Scientist: The target is a DUF2853 family protein: MGKRDDLIAQYADDLRNKCGMEPDMALLEKVTKGCGPAIYNRDASTVAGSDTAELETIKKNFLMKKLGLADSESLMGGIQSVIETYGRSERNKYRAVVYYMLTKHFGKESVYG

The starting binder is an antibody Fv: VH: QVQLQESGPGLVKPSETLSLTCTVSGFLVSTKHWHWVRQAPGKGLEWLGVINLPGKTSYNTPFTSRLTISVDTSKNQFSLKLSSVTAADTAVYYCARFPGSEPGHWGQGTLVTVSS VL: EIVLTQSPDFQSVTPKEKVTITCRASQSVLALLHWYQQKPDQSPKLLIKHASTLESGIPSRFSGSGSGTDFTLTINSLEAEDAATYYCQQVYTLPVTFGQGTKLEIK

The two are predicted to dock like this:
Amino acid sequence: MGKRDDLIAQYADDLRNKCGMEPDMALLEKVTKGCGPAIYNRDASTVAGSDTAELETIKKNFLMKKLGLADSESLMGGIQSVIETYGRSERNKYRAVVYYMLTKHFGKESVYG
Amino acid sequence: QVQLQESGPGLVKPSETLSLTCTVSGFLVSTKHWHWVRQAPGKGLEWLGVINLPGKTSYNTPFTSRLTISVDTSKNQFSLKLSSVTAADTAVYYCARFPGSEPGHWGQGTLVTVSS
Amino acid sequence: EIVLTQSPDFQSVTPKEKVTITCRASQSVLALLHWYQQKPDQSPKLLIKHASTLESGIPSRFSGSGSGTDFTLTINSLEAEDAATYYCQQVYTLPVTFGQGTKLEIK
């Protein structure tokens, strides 16, 4: 069993048990693969929901660049909605889970094939 | 510490509605996924469905027309209703939470017999 | 729907022997597979979660291995109290499914 498969199982668990969502496992696996080797690094694999610079990076590099979304107030609104769904007090908000939820929030599943 | 307890009538007449309630202790019912599973006498385990946040349900295909799962946050309970029952619905019914980063829990089970 | 096929359906075993139960999934479930023990008139009891993680309070003679489609539950030195029916469960996707069960009896 590979390390990525273990992390995907943990991400599926978080979606179900913390975010109240039943994951599309094919999409979750593709989103996780798209995060690259950062998923193996403790700091790079999590999102600090109170760090505005990090949230702006997610908007620019993920929502705009990867997902192809035009800049608007709805982008940061979506990020805040996903952070709230995960739970603002949750210390380990995994990047792959946040990105999965954002992909679903903005209807951009087709970016992953 | 966490407990799930099924309750409801043990005998239901054919064509009527089977109604069960799971009382949750140690967690708020609104914060977790909650499942119903059943087991006919001498048979294996059969998953019926789940209710999640914000009360969205998913049902196993054979039950989509007959099954309703709901939550009562004021009583910290979730419930199952299965309409139009037959003898084939005789089973022990369990409420459950499956394991993940937190432990799973199963109720003790309640036998429901469908008979005239 | 993902079908889980256990083998064997039934096994009569001498105490202290090693027992192996297999579960094969009809498609990959990654590591999202659990093992349960069920004794008569009791609810299922979790033994192994996520294919290989031993649940707290479960004796170390139980172990799990595998990922993808092929999984194994092992009891390294069978005790009399291990007579029960064993089920695998996948939680990879809905509907949640269980194997048909493996009944172990003590000779």

Where do they meet?

Colleague: The site runs from a helical stretch bearing Asp5, Ala9, Asp13 and Arg16, through a loop at Gly20 to Glu22, to helical Met25 and Glu29. Unprefixed residues are the target's, while H: and L: mark the binder's heavy and light chains, each numbered sequentially. Every structure and binding outcome here is computed, not measured. Each mutant is compared with the reference, the best design so far.

Scientist: L:Leu30, in CDR-L1, rests against Asp5, Ile8 and Glu29. Which way does binding move with L:Leu30 to Arg?

Colleague: Predicted binding deteriorates sharply, and no reliable pose emerges. Despite the nearby acids, a long charged side chain may suit Ile8 less well than leucine does.

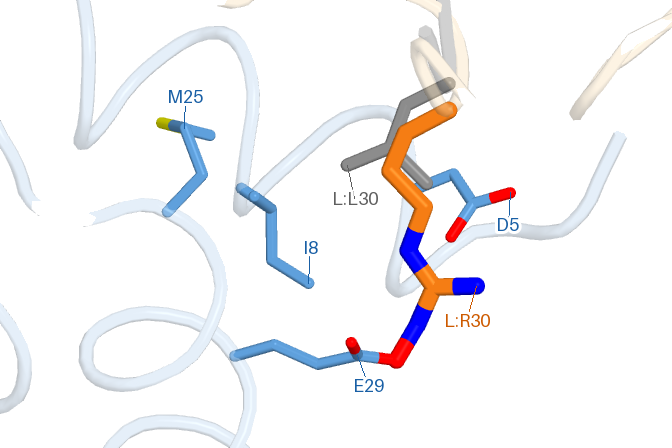
L:Leu30 to Arg near Asp5, Ile8 and Glu29, with the old side chain gray, the new one orange and target residues blue. Here and below, any dashes link polar atoms that lie close in one sampled model; the text follows the consensus of the predictions, so the two can differ.

Scientist: H:His33, in CDR-H1, lies against Arg16 and hydrogen-bonds to its backbone. Is H:His33 to Asn an improvement or a regression?

Colleague: Neither; it is predicted to perform on par. Asparagine only grazes Arg16, Gly20 and Glu22, suggesting that the ring is dispensable. The reference stays.

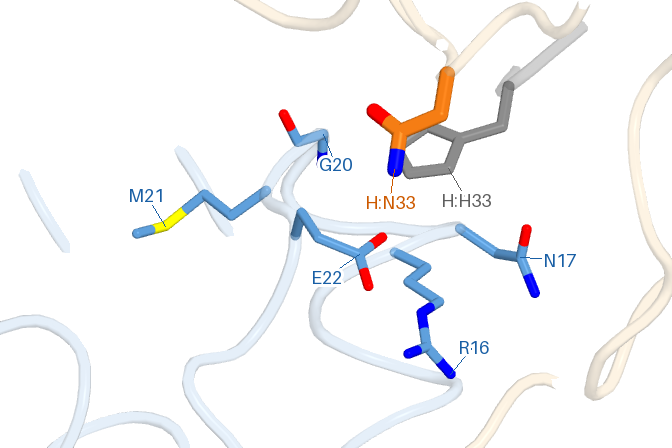
H:His33 to Asn beside Arg16, Gly20 and Glu22.

Scientist: L:Leu32 touches Ala9, while L:Ser52 in CDR-L2 has no lasting contact. Is binding better after L:Leu32 to Phe plus L:Ser52 to Met?

Colleague: No, it is predicted to be far worse, with no dependable pose. Phenylalanine may crowd the helix at Ala9, but neither mutation is isolated.

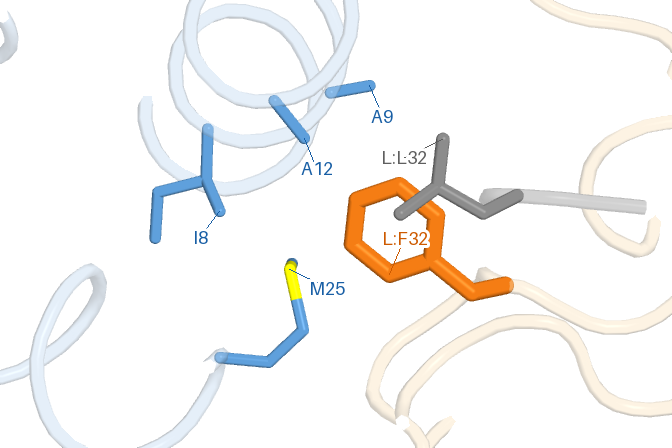
L:Leu32 to Phe near Ile8, Ala9, Ala12 and Met25.

Scientist: L:Tyr92, in CDR-L3, contacts Met25 and hydrogen-bonds to Glu29, while its backbone bonds to Arg16. Would L:Tyr92 to Phe bind weaker or stronger?

Colleague: Much weaker, the prediction says, and the binder cannot be placed reliably. Only the hydroxyl is removed, so its bond to Glu29 probably matters in this reference.

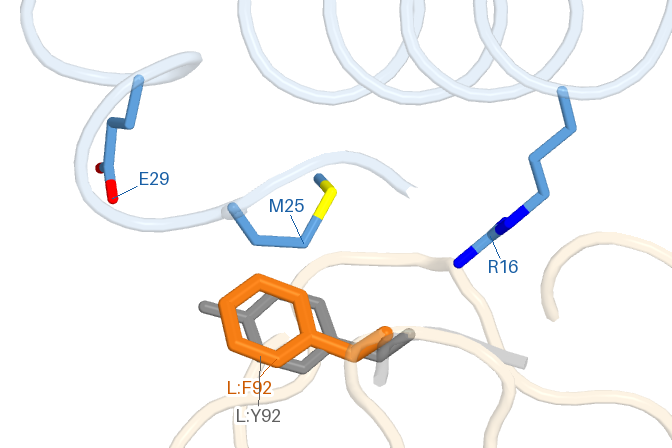
L:Tyr92 to Phe with Arg16, Met25 and Glu29.

Scientist: H:Leu53, in CDR-H2, sits against Gly20. I wonder whether H:Leu53 to Phe makes a weaker binder.

Colleague: Not weaker, just equivalent in the prediction. The ring hardly reaches Gly20, but H:Asn52 gains a hydrogen bond to that residue's backbone, L:Leu32 meets Met25, and L:His50 meets Ala9. These changes may cancel out, and leucine stays.

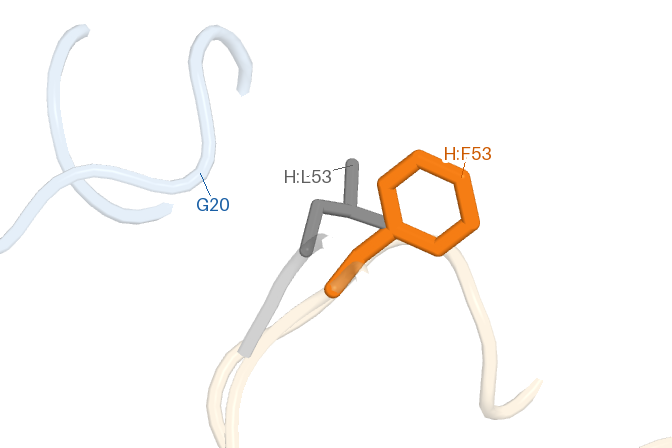
H:Leu53 to Phe beside Gly20.

Scientist: Is the binder improved by combining H:Leu53 to Phe, at Gly20, with L:Tyr92 to Pro, at Arg16, Met25 and Glu29?

Colleague: It appears not; modelled binding worsens greatly, leaving no trustworthy pose. Since the phenylalanine alone is neutral, proline is the likely cause: it removes the phenol and constrains a backbone that engages Arg16.

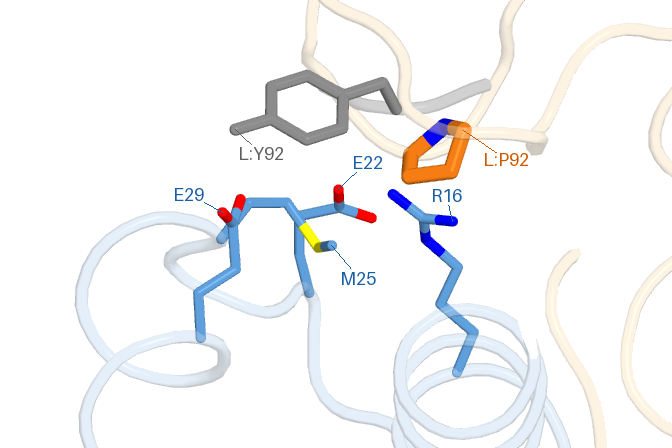
L:Tyr92 to Pro, laid onto the earlier design's pose, near Arg16, Met25 and Glu29.

Scientist: H:His33 contacts Arg16, and L:Leu94 in CDR-L3 contacts Glu22. Which way does binding go with H:His33 to Met plus L:Leu94 to Glu?

Colleague: Steeply downward in the prediction, without a settled pose. The new glutamate may repel Glu22, though methionine could share the blame.

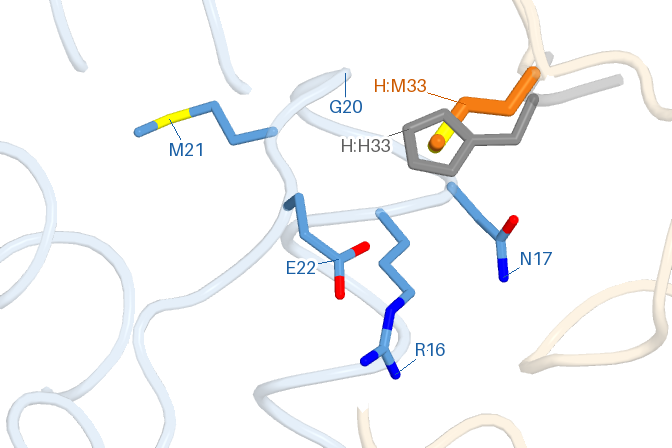
H:His33 to Met near Arg16, Asn17 and Glu22.

Scientist: Take H:Leu53 to Ser, at Gly20, with L:Leu30 to Arg, at Asp5, Ile8 and Glu29. Improvement or regression?

Colleague: A large predicted regression, with no credible pose. The arginine does similar harm alone, so this says little about serine.

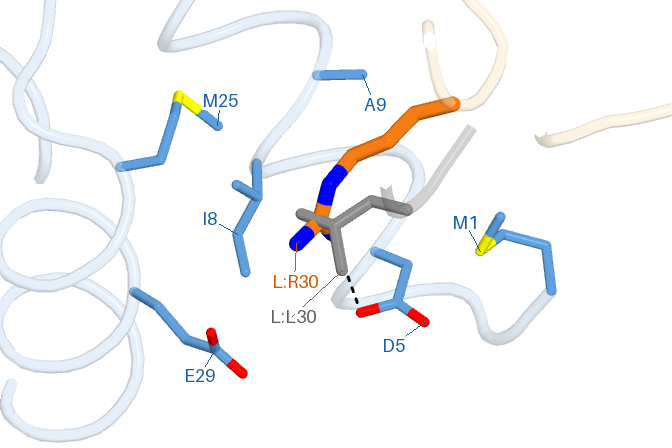
L:Leu30 to Arg among Asp5, Ile8, Met25 and Glu29.

Scientist: L:Val91, in CDR-L3, hydrogen-bonds to Arg16 through its own backbone. Is binding better after L:Val91 to Tyr?

Colleague: Better, yes, as predicted. Tyrosine keeps that bond, lies against Arg16 and hydrogen-bonds to Glu22. The gain probably comes from a side chain long enough to engage both helix and loop. This mutant becomes the reference.

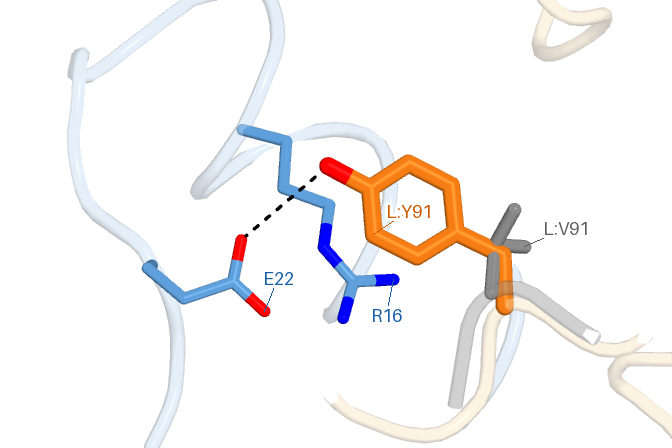
L:Val91 to Tyr with Arg16 and Glu22.

Scientist: Next door, L:Tyr92 still engages Arg16, Met25 and Glu29. Would L:Tyr92 to Trp bind weaker or stronger?

Colleague: Far weaker is the expectation, and no pose is convincing. The larger ring, lacking the hydroxyl, may be hard to accommodate in this particular reference.

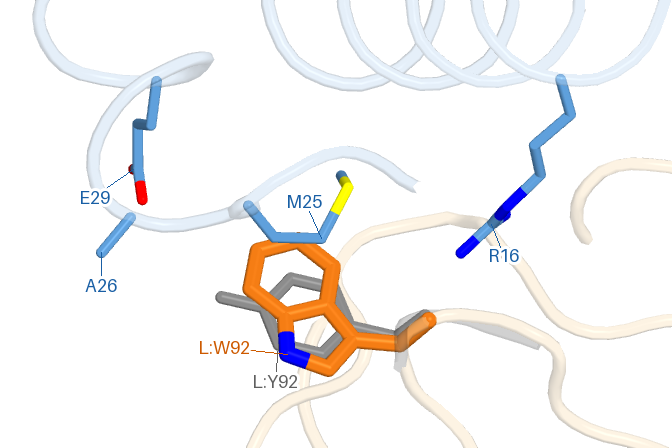
L:Tyr92 to Trp near Arg16, Met25, Ala26 and Glu29.

Scientist: With those same partners, does L:Tyr92 to Lys make a weaker binder?

Colleague: Yes, it is predicted to be weaker. Lysine keeps the Arg16 backbone bond and Met25 contact and forms a salt bridge with Glu29. Apparently a flexible charged chain cannot fully replace the rigid phenol.

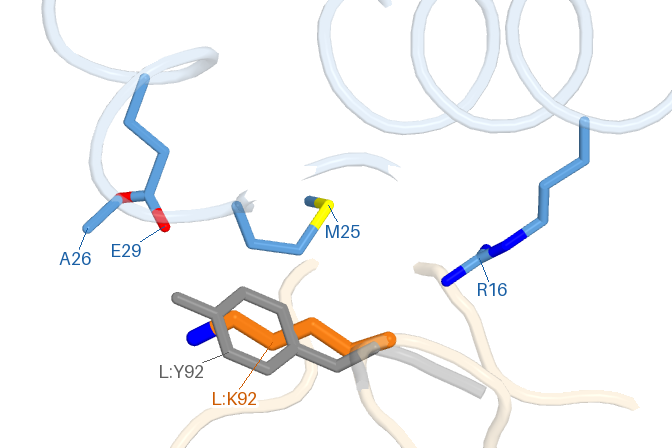
L:Tyr92 to Lys near Arg16, Met25 and Glu29.

Scientist: L:Leu30 now touches Asp5 and Ile8, and L:Leu94 touches Glu22. Is the binder improved by L:Leu30 to Lys plus L:Leu94 to Met?

Colleague: It appears not; computed binding worsens. Lysine retains Asp5 and forms a salt bridge with Glu29 but loses Ile8, while methionine still meets Glu22. Losing nonpolar contact may outweigh the charge pair, although the mutations cannot be separated.

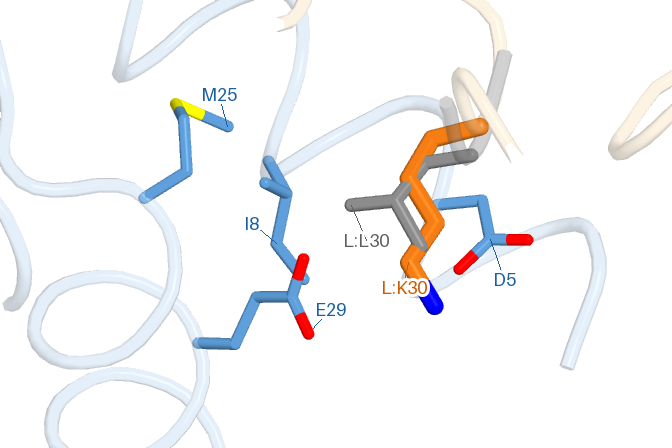
L:Leu30 to Lys near Asp5, Ile8 and Glu29.

Scientist: L:Tyr91 engages Arg16 and Glu22. In which direction does L:Tyr91 to Gln move binding?

Colleague: Downward, by prediction. Only the backbone bond to Arg16 survives, as with valine, which suggests that polarity without the ring's reach and surface is insufficient.

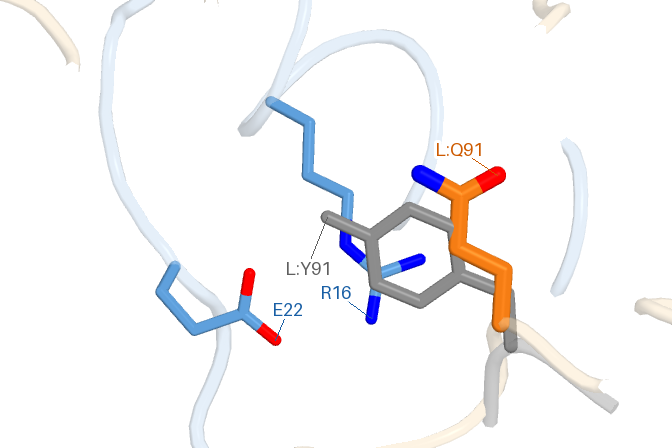
L:Tyr91 to Gln with Arg16 and Glu22.

Scientist: H:His33 still leans on Arg16 and bonds to its backbone, while L:Ala31 in CDR-L1 just brushes Asp6. Is H:His33 to Asn plus L:Ala31 to Ile an improvement or a regression?

Colleague: A predicted improvement, and both enter the reference. Asparagine keeps the backbone bond, isoleucine nestles against Asp6 and Ala9, and H:Asn52 contacts Gly20. Asparagine alone was neutral earlier, pointing to isoleucine's extra surface, but the background has changed, so credit remains uncertain.

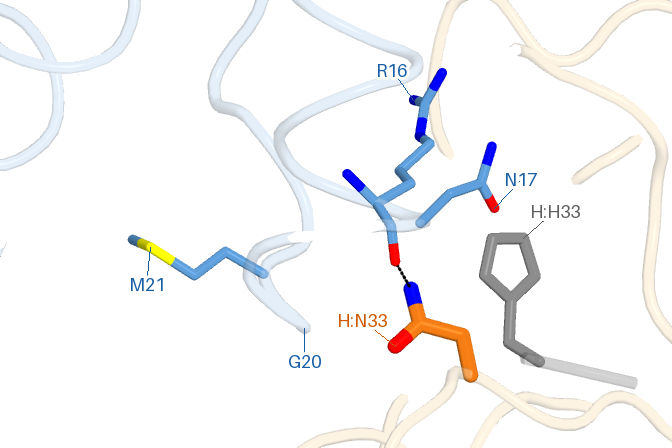
H:His33 to Asn near Arg16, Asn17 and Gly20.

Scientist: H:Pro54, in CDR-H2, makes no consistent contact. Is binding better after H:Pro54 to Lys?

Colleague: Yes, predicted binding is better, making this the reference. Lysine rests on Gly20 and the pose shifts. H:Asn33 hydrogen-bonds to Asn17, H:Leu53 also reaches Asn17, and H:Asn52 trades packing against Gly20 for a bond to its backbone. L:His50 loses a hydrogen bond to Asp13. With no salt bridge from lysine, the benefit may come from relieving proline's constraint on the loop.

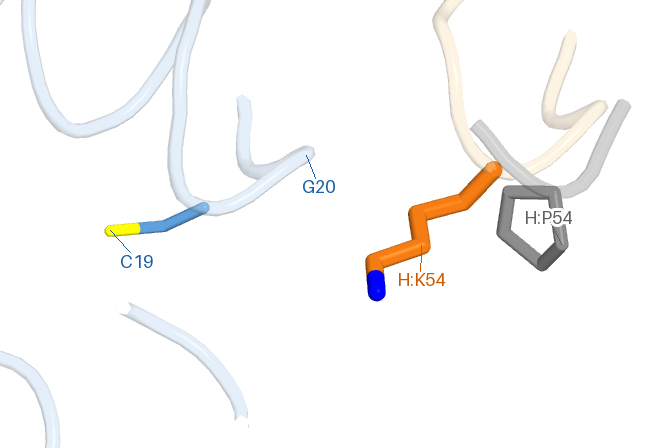
H:Pro54 to Lys near Cys19 and Gly20, with the old binder laid onto the new pose.

Scientist: L:Ile31 contacts Asp6 and Ala9, and L:Tyr91 lies against and bonds to Arg16 and Glu22. Would L:Ile31 to Arg plus L:Tyr91 to Trp bind weaker or stronger?

Colleague: Weaker, as modelled. Arginine touches Asp5 and forms a salt bridge with Asp6 but leaves Ala9. Tryptophan keeps both hydrogen bonds and the Arg16 contact, yet no longer packs against Glu22. Either loss of fit could be responsible.

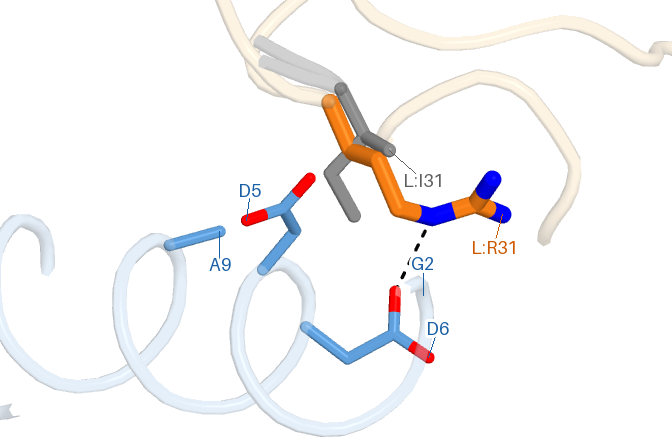
L:Ile31 to Arg near Asp5, Asp6 and Ala9.

Scientist: L:Tyr92 retains its contacts with Arg16, Met25 and Glu29. Does L:Tyr92 to Trp weaken the present reference?

Colleague: It is predicted to be equivalent, so tyrosine stays. Tryptophan keeps Arg16 and Met25 and lies against Glu29 without the hydrogen bond, while H:Leu53 moves from Gly20 to Lys18. The intervening mutations may cushion a change that was very costly before, though the contacts do not establish why.

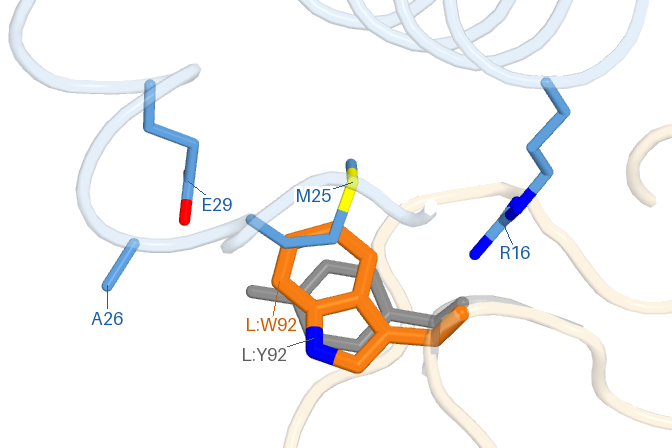
L:Tyr92 to Trp with Arg16, Met25, Ala26 and Glu29.

Scientist: Which design is best overall?

Colleague: The one carrying L:Val91 to Tyr, H:His33 to Asn, L:Ala31 to Ile and H:Pro54 to Lys. It has a confidently modelled interface and is predicted to bind far better than the start.

Its sequence is: VH: QVQLQESGPGLVKPSETLSLTCTVSGFLVSTKNWHWVRQAPGKGLEWLGVINLKGKTSYNTPFTSRLTISVDTSKNQFSLKLSSVTAADTAVYYCARFPGSEPGHWGQGTLVTVSS VL: EIVLTQSPDFQSVTPKEKVTITCRASQSVLILLHWYQQKPDQSPKLLIKHASTLESGIPSRFSGSGSGTDFTLTINSLEAEDAATYYCQQYYTLPVTFGQGTKLEIK

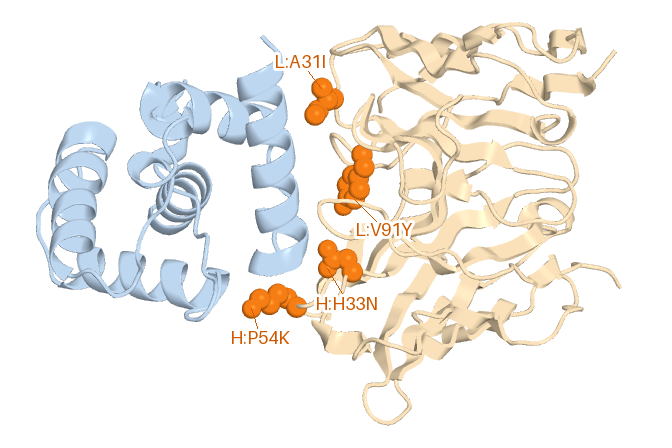
The whole final complex, target pale blue and binder pale orange, with side chains that differ from the start as orange spheres.

Scientist: What does this target want from a binder?

Colleague: The predictions favor tyrosines at L:91 and L:92, whose backbones hold Arg16 while their side chains bond to Glu22 and Glu29. They favor aliphatic residues at L:30 to L:32 against the helix around Ile8 and Ala9, with leucine retained at L:94. On the heavy chain, they favor polar partners, H:Ser101 for Asp13 and H:Asn33 and H:Asn52 for Arg16, Asn17 and Gly20, along with lysine over proline at H:54.

They argue against trading close packing for charge, since every mutant with a new salt bridge to these acids falls behind. Phenylalanine, proline and lysine at L:92 are disfavored, and tryptophan there depends on the background. Bulk at L:32 and an acid at L:94 also look risky, though both appear only in paired mutations.